# Tuning a minibinder against an Acetobacter phosphatase-like domain

The target was the beta-lactamase hydrolase-like protein phosphatase-like domain-containing protein from Acetobacter.

Target sequence: MKYQAIAPDFAVSAQITANDIPAIKDAGFKTIICNRPDGEEAGQPTAESIGAAAREAGLTFIAIPVASGAAPSSDVKIETQEVLNTLPGPYFAYCRSGNRSAQAWALATQG

Starting minibinder: SEEKLEDFLVRFVIRGLKREGKDPDDPNFDKYVAKKNKKEKEYLGIPLKISEEKLFKLAYKTFDEIR

The predicted pose of the binder on its target:
Amino acid sequence: MKYQAIAPDFAVSAQITANDIPAIKDAGFKTIICNRPDGEEAGQPTAESIGAAAREAGLTFIAIPVASGAAPSSDVKIETQEVLNTLPGPYFAYCRSGNRSAQAWALATQG
Amino acid sequence: SEEKLEDFLVRFVIRGLKREGKDPDDPNFDKYVAKKNKKEKEYLGIPLKISEEKLFKLAYKTFDEIR
Repeated sequence: MKYQAIAPDFAVSAQITANDIPAIKDAGFKTIICNRPDGEEAGQPTAESIGAAAREAGLTFIAIPVASGAAPSSDVKIETQEVLNTLPGPYFAYCRSGNRSAQAWALATQG
Repeated sequence: SEEKLEDFLVRFVIRGLKREGKDPDDPNFDKYVAKKNKKEKEYLGIPLKISEEKLFKLAYKTFDEIR
């Protein structure tokens, strides 16, 4: 499974499936962030289904949807900051390609 | 801390309800808050127990803050 570390404790990835969860756990990640809204494409796994697999593996899972084609909102900034301040890292964030997840991280960490 | 996690959970719940178009003027708002809090607490695996009284106080305050 592929991901790109964009900071020591934060990685981004394209869409994952529930079958990727063991590898994400084995890589040492503690929290998965889903930045992809449900229903963007046919056959897209729901955040709920991936979240169930993550919890079963002992990982924390949270959805912070970022709509395609727009910059992440101030709500996304605040929610991402709250995750980084409250939930355990390292963090694994995904959307369709990883780009929106990287944008959300950059916005939350601009300082 | 447990208090920080409680605050996080409530803020996350309320932002989610706001995104769904739910609002304190809805007569069912307390029901939406309680249901979503239970679901999100289970999904996040947070072992904290917050009283309903504290939950609703924080929820209304939080909604006013993020309006």

All structures and binding effects described here were predicted by computation, and none was measured.

## The first helix and its neighbors

In the first trial, the binder mutation R11M was predicted to impair binding relative to the starting design. R11, on the first helix, had formed a salt bridge with target E82. Methionine is long and flexible but uncharged, so losing that pairing was the likely cost, although the variant could not be placed reliably on the target.

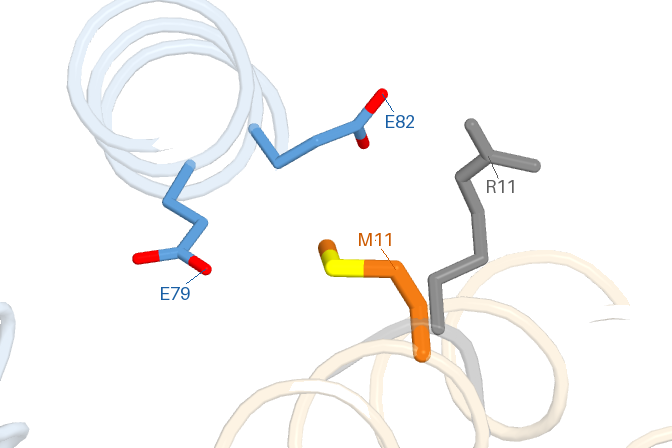
R11M near target E79 and E82, with the old side chain in gray, the new one in orange and target residues in blue. Throughout, dashed lines are the polar contacts of just the one model drawn; a bond that most other predictions lack is treated as absent in the text.

F8Y, on the same helix, underperformed in silico. F8 had nestled against target I62, E82, V83, T86 and L87, a largely nonpolar patch. Tyrosine adds only a hydroxyl, but burying that group without a hydrogen-bond partner is costly. With the variant's position uncertain, this explanation remained an inference.

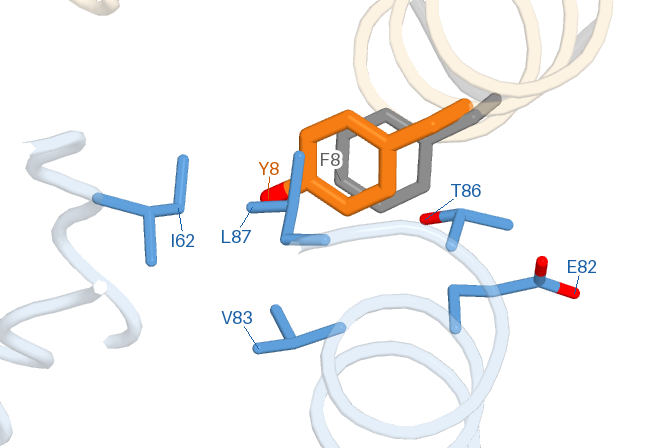
F8Y among target I62, E82, V83, T86 and L87.

R19F was expected to reduce affinity. Farther along the first helix, R19 had paired with the negative charge of target E79. No dependable structure emerged, but a phenyl ring cannot form a salt bridge, which plausibly explained the decline.

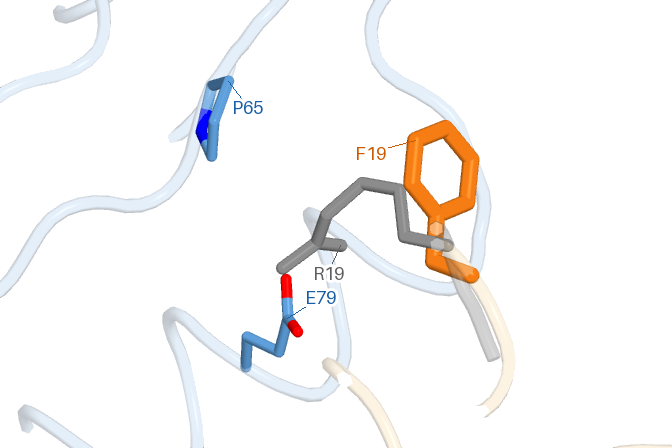
R19F laid onto the earlier design's pose, beside target P65 and E79.

F8V was predicted to be harmful. Valine kept the position nonpolar, but it is much smaller than phenylalanine and probably could not span the patch from target I62 to T86 and L87. It also branches close to the backbone, a shape that helices accommodate poorly. The modelled complex was too uncertain to distinguish between these causes.

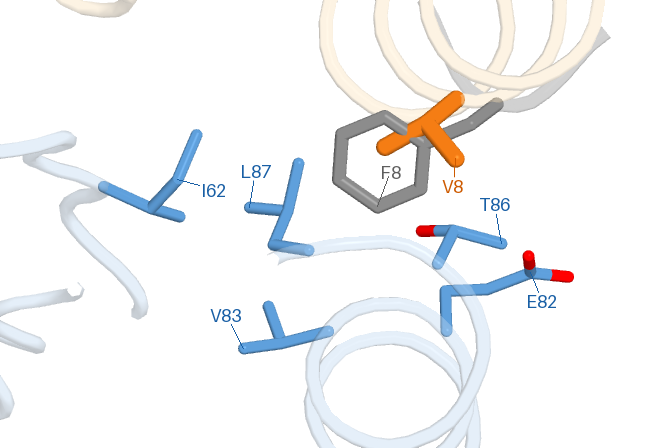
F8V among target I62, E82, V83, T86 and L87.

R19W made the design less likely to bind, by the model. Tryptophan offers a large ring system and a hydrogen-bond donor, yet no charge to pair with target E79. Its contacts were unresolved, but both aromatic replacements for R19 suggested that bulk was a poor exchange for charge here.

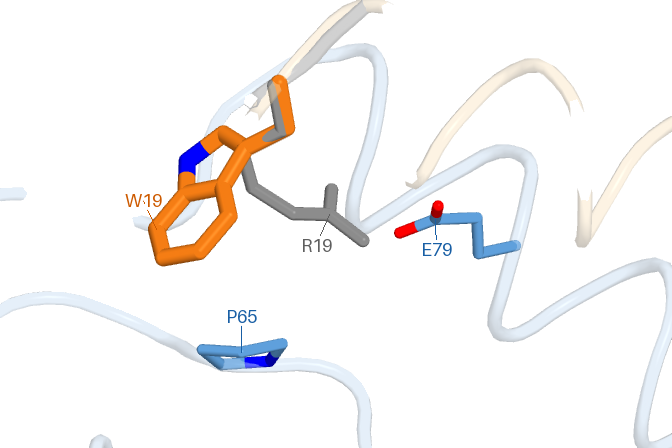
R19W superimposed on the earlier design's pose, near target P65 and E79.

L44I, on the binder's second helix, was predicted to be harmless but brought no gain, so it was not kept. L44 had only grazed target T60, F61 and L87. Exchanging one nonpolar side chain for another of equal size may have mattered little at so loose a contact, though where the isoleucine sat could not be established.

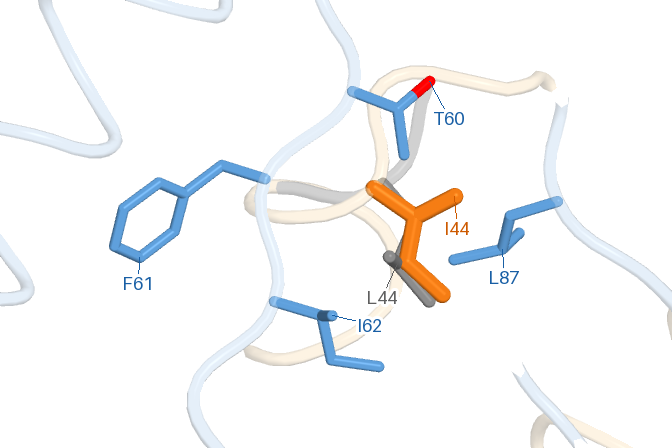
L44I beside target T60, F61, I62 and L87.

Back on the first helix, R15K was predicted to impair binding. R15 had made a salt bridge with target D75 while lying against target I78 and E79. Lysine preserves the positive charge, but it is shorter and lacks arginine's flat guanidinium group, which can donate several hydrogen bonds at once. Reach and shape may therefore have mattered alongside charge, although there was no reliable pose to confirm it. The starting design remained the running best.

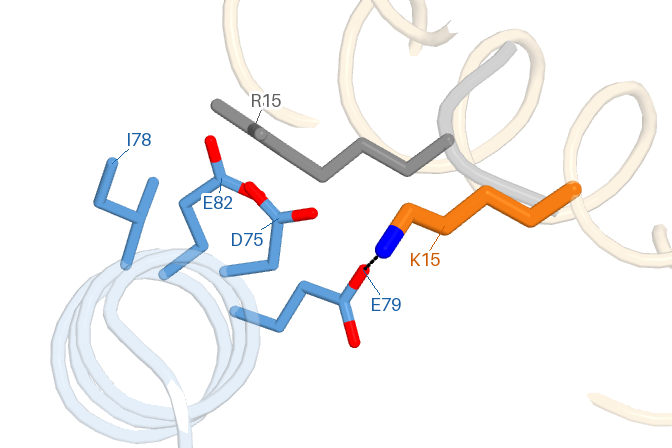
R15K near target D75, I78, E79 and E82.

## The second helix beside target R55

With Y43M, the binder outperformed the starting design in silico. Y43 had rested against target R55, whereas M43 lay against target E48 and F61. The backbone of the neighboring binder residue, E42, also gained a hydrogen bond to target R55. A flexible methionine can follow a surface that a rigid ring cannot, and removing the ring may have left room for the arginine to meet the binder's backbone. This variant became the running best, and Y43M was carried forward.

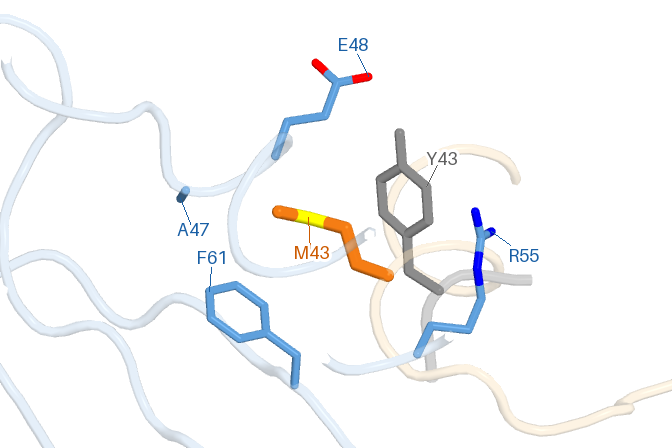
Y43M with target A47, E48, R55 and F61.

## The nonpolar patch and its acidic border

F8S was expected to reduce affinity sharply compared with the new running best. F8 had still been covering target I62, E82, V83, T86 and L87. Serine is small and polar, so it presumably gave up most of that nonpolar contact, though the model could not settle on a binding position for the variant.

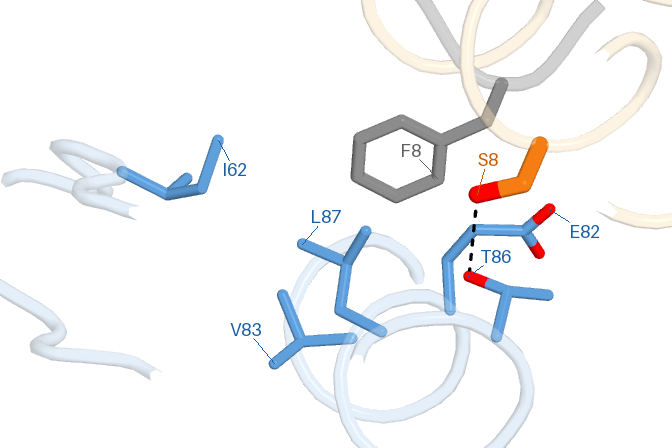
F8S facing target I62, E82, V83, T86 and L87.

F8I underperformed by a wide margin in silico. Isoleucine is strongly hydrophobic, so an oily side chain alone seemed insufficient for the patch around target I62 and V83. Its contacts could not be determined, but like valine it branches near the backbone and lacks the broad, flat face of phenylalanine.

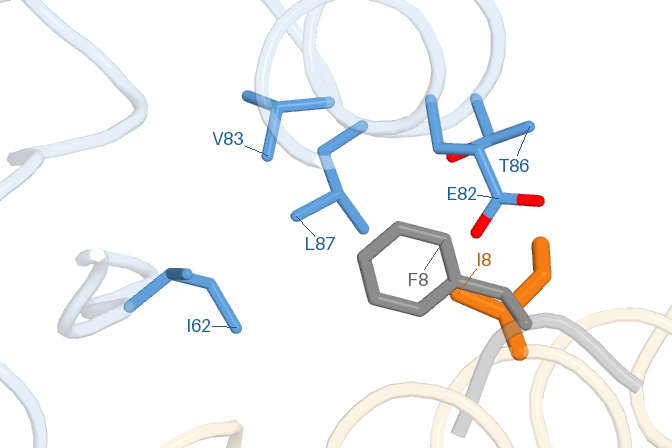
F8I beside target I62, E82, V83, T86 and L87.

The double mutation F12V/R19F was predicted to be very harmful. On the binder's first helix, F12 had touched target I62, I64 and E79, while R19 had made its salt bridge with target E79. The pair probably sacrificed both packing and charge, although no trustworthy complex was obtained. R19F had already been unfavorable alone in the starting design, but F12V was never tried separately, so its share of the loss was unknown.

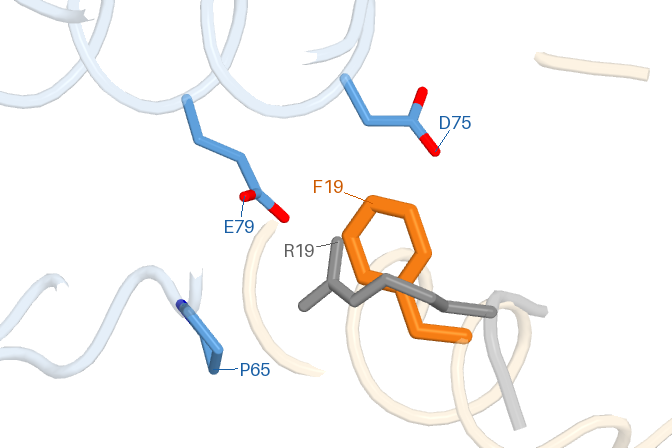
R19F from the F12V/R19F variant, laid onto the earlier design's pose near target P65, D75 and E79.

F8N left the design far less likely to bind, by the model. Asparagine's amide needs hydrogen-bond partners, which the side chains of target I62, V83 and L87 cannot supply. The variant's placement was uncertain, but all the replacements for F8 pointed toward a site suited to a large, flat and entirely nonpolar side chain.

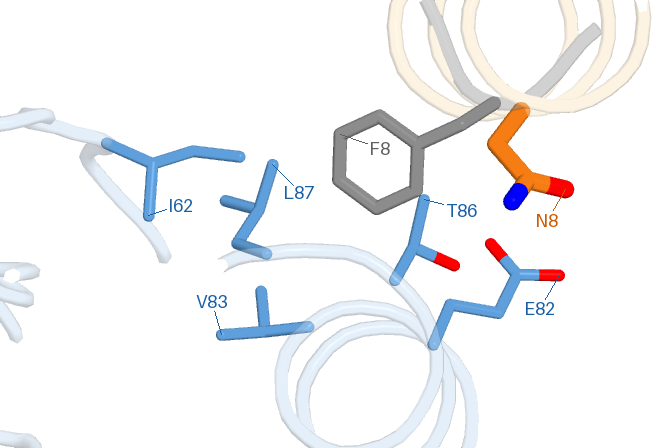
F8N overlaid on the earlier design's pose, among target I62, E82, V83, T86 and L87.

R11E was predicted to impair binding severely. Where R11 had paired with target E82, the mutation put one negative charge opposite another. Repulsion probably added to the loss of the salt bridge, though the new geometry was unresolved. Together with R11M, this suggested that the position needed a positive charge.

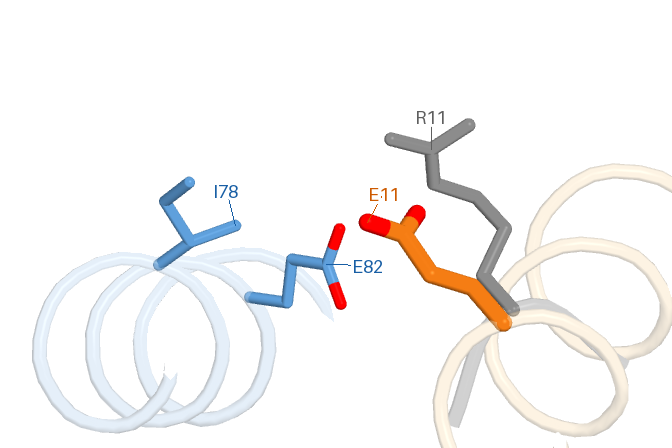
R11E near target I78 and E82.

For L44D/I46F, the expected result was a large reduction in affinity. In the running best, binder L44 had leaned on target I62 and L87, while I46, in the loop after the second helix, had only brushed target L87. Placing a charged aspartate against those nonpolar residues was a plausible cause, since a carboxylate is costly to remove from water. The bulkier F46 could also have contributed, and with no dependable structure or separate trials, the effects could not be untangled.

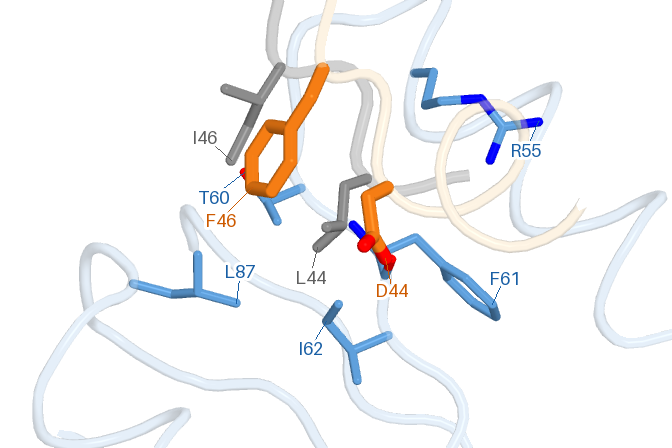
L44D/I46F with target R55, T60, F61, I62 and L87.

F12R/I46W underperformed the running best in silico. R12 kept the contact that F12 had made with target I62 and lost the one with I64, while forming a hydrogen bond to the backbone of target A63 and a salt bridge with target E79. W46 settled against target L87 and P88, where isoleucine had hardly reached L87.

Elsewhere, binder R15 gained a salt bridge with target E82 but lost its bridge to D75 and its contact with I78, and binder L44 parted from target I62. These losses may have outweighed the attractive new contacts, which is a reason to inspect the whole interface after any mutation. Neither change could be blamed individually, and neither was kept.

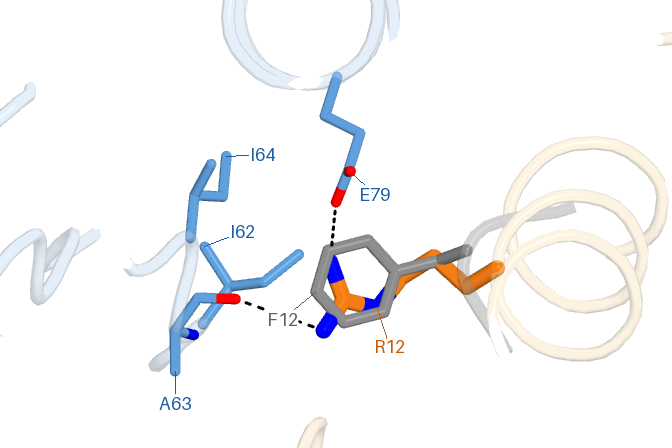
F12R from the F12R/I46W variant, beside target I62, A63, I64 and E79.

## The second helix and the adjoining loop

E42Y was predicted to improve binding greatly. E42 had engaged target R55 through a backbone hydrogen bond, whereas Y42 both hydrogen-bonded to that arginine and lay against it. Binder M43 also picked up a contact with target G51. Glutamate might seem the natural partner for arginine, but it had formed no salt bridge here. An aromatic ring offers a broad surface and can attract a positive group through a cation–pi interaction, which may explain the gain. E42Y joined Y43M in the running best.

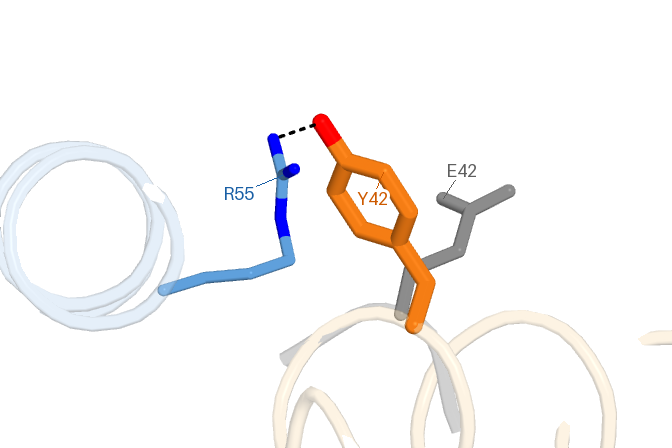
E42Y beside target R55.

N37A/L48I was expected to enhance affinity. Neither position 37, in the binder's second helix, nor position 48, in its loop, touched the target consistently before or after the change. The differences appeared elsewhere: binder R15 gained a salt bridge with target E82, the backbone of binder L44 hydrogen-bonded to that of target F61, and binder I46 came to rest on target T60. Binder M43 lost its contact with target G51.

The effect thus seemed indirect. Alanine favors a helix more than asparagine does, and isoleucine might have adjusted the loop, but the trial could not show which mutation mattered. Both were carried forward into the running best.

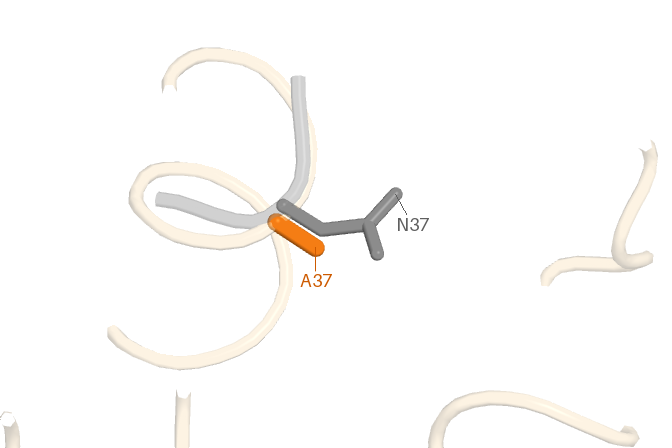
N37A from the N37A/L48I variant, with no target residue close enough to be drawn.

I46E was predicted to be strongly harmful. I46 had rested on target T60, while E46 found no lasting partner. Binder L44 lost both its backbone hydrogen bond with target F61 and its packing against target I62. Instead, the backbone of binder M43 paired with target F61, the L44 backbone bonded to target T60, and M43 regained contact with target G51. This pattern suggested that the segment had slipped along the target's strand once the nonpolar residue at position 46 was gone. The mutation was not kept.

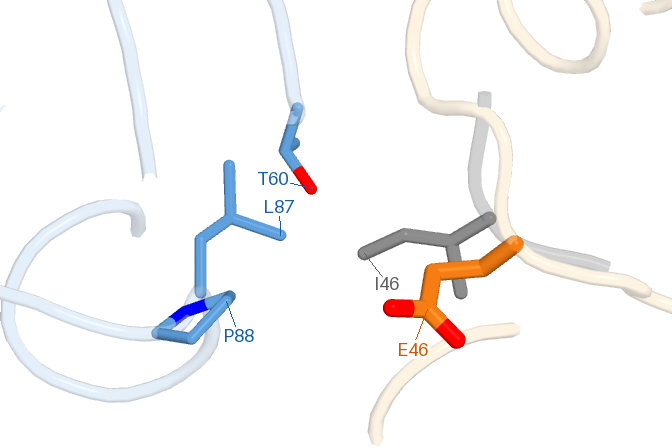
I46E near target T60, L87 and P88.

## The whole interface

The best design overall carried N37A/E42Y/Y43M/L48I. It far outperformed the starting design in silico, and its interface was predicted with confidence.

Final minibinder: SEEKLEDFLVRFVIRGLKREGKDPDDPNFDKYVAKKAKKEKYMLGIPIKISEEKLFKLAYKTFDEIR

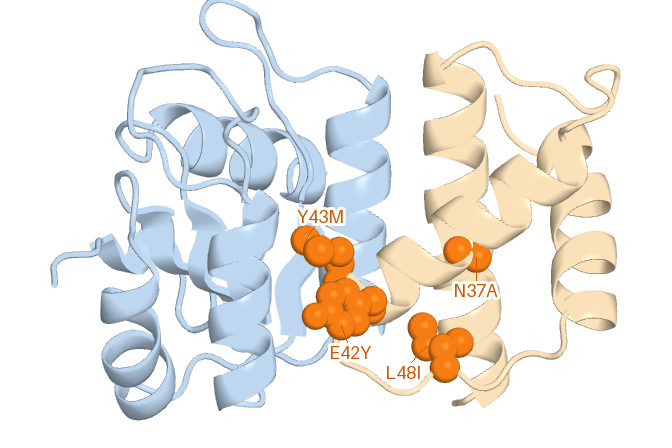
The final complex, with the target in pale blue, the binder in pale orange and the side chains that differ from the start as orange spheres.

Against this target, the predictions favored a first helix that combined nonpolar rings with positive charges. Binder F8 covered the patch around target I62, V83 and L87, and every replacement tried, even tyrosine, was predicted to weaken binding. Binder F12 extended that packing over target I62 and E79, though it was never changed alone. Arginine was preferred at binder positions 11, 15 and 19, which together formed salt bridges with D75, E79 and E82 along the target's acidic helix.

On the second helix and loop, the predictions favored tyrosine at position 42 against target R55, methionine at 43 against target E48 and F61, and aliphatic side chains at 44 and 46 beside the target strand from T60 to I62. Alanine at 37 and isoleucine at 48 were favored as a pair, despite making no steady contact. The modelled results argued against shrinking F8 or making it polar, replacing the interface arginines, putting acidic residues on the nonpolar stretch at 44 and 46, and gaining new contacts at the expense of established ones.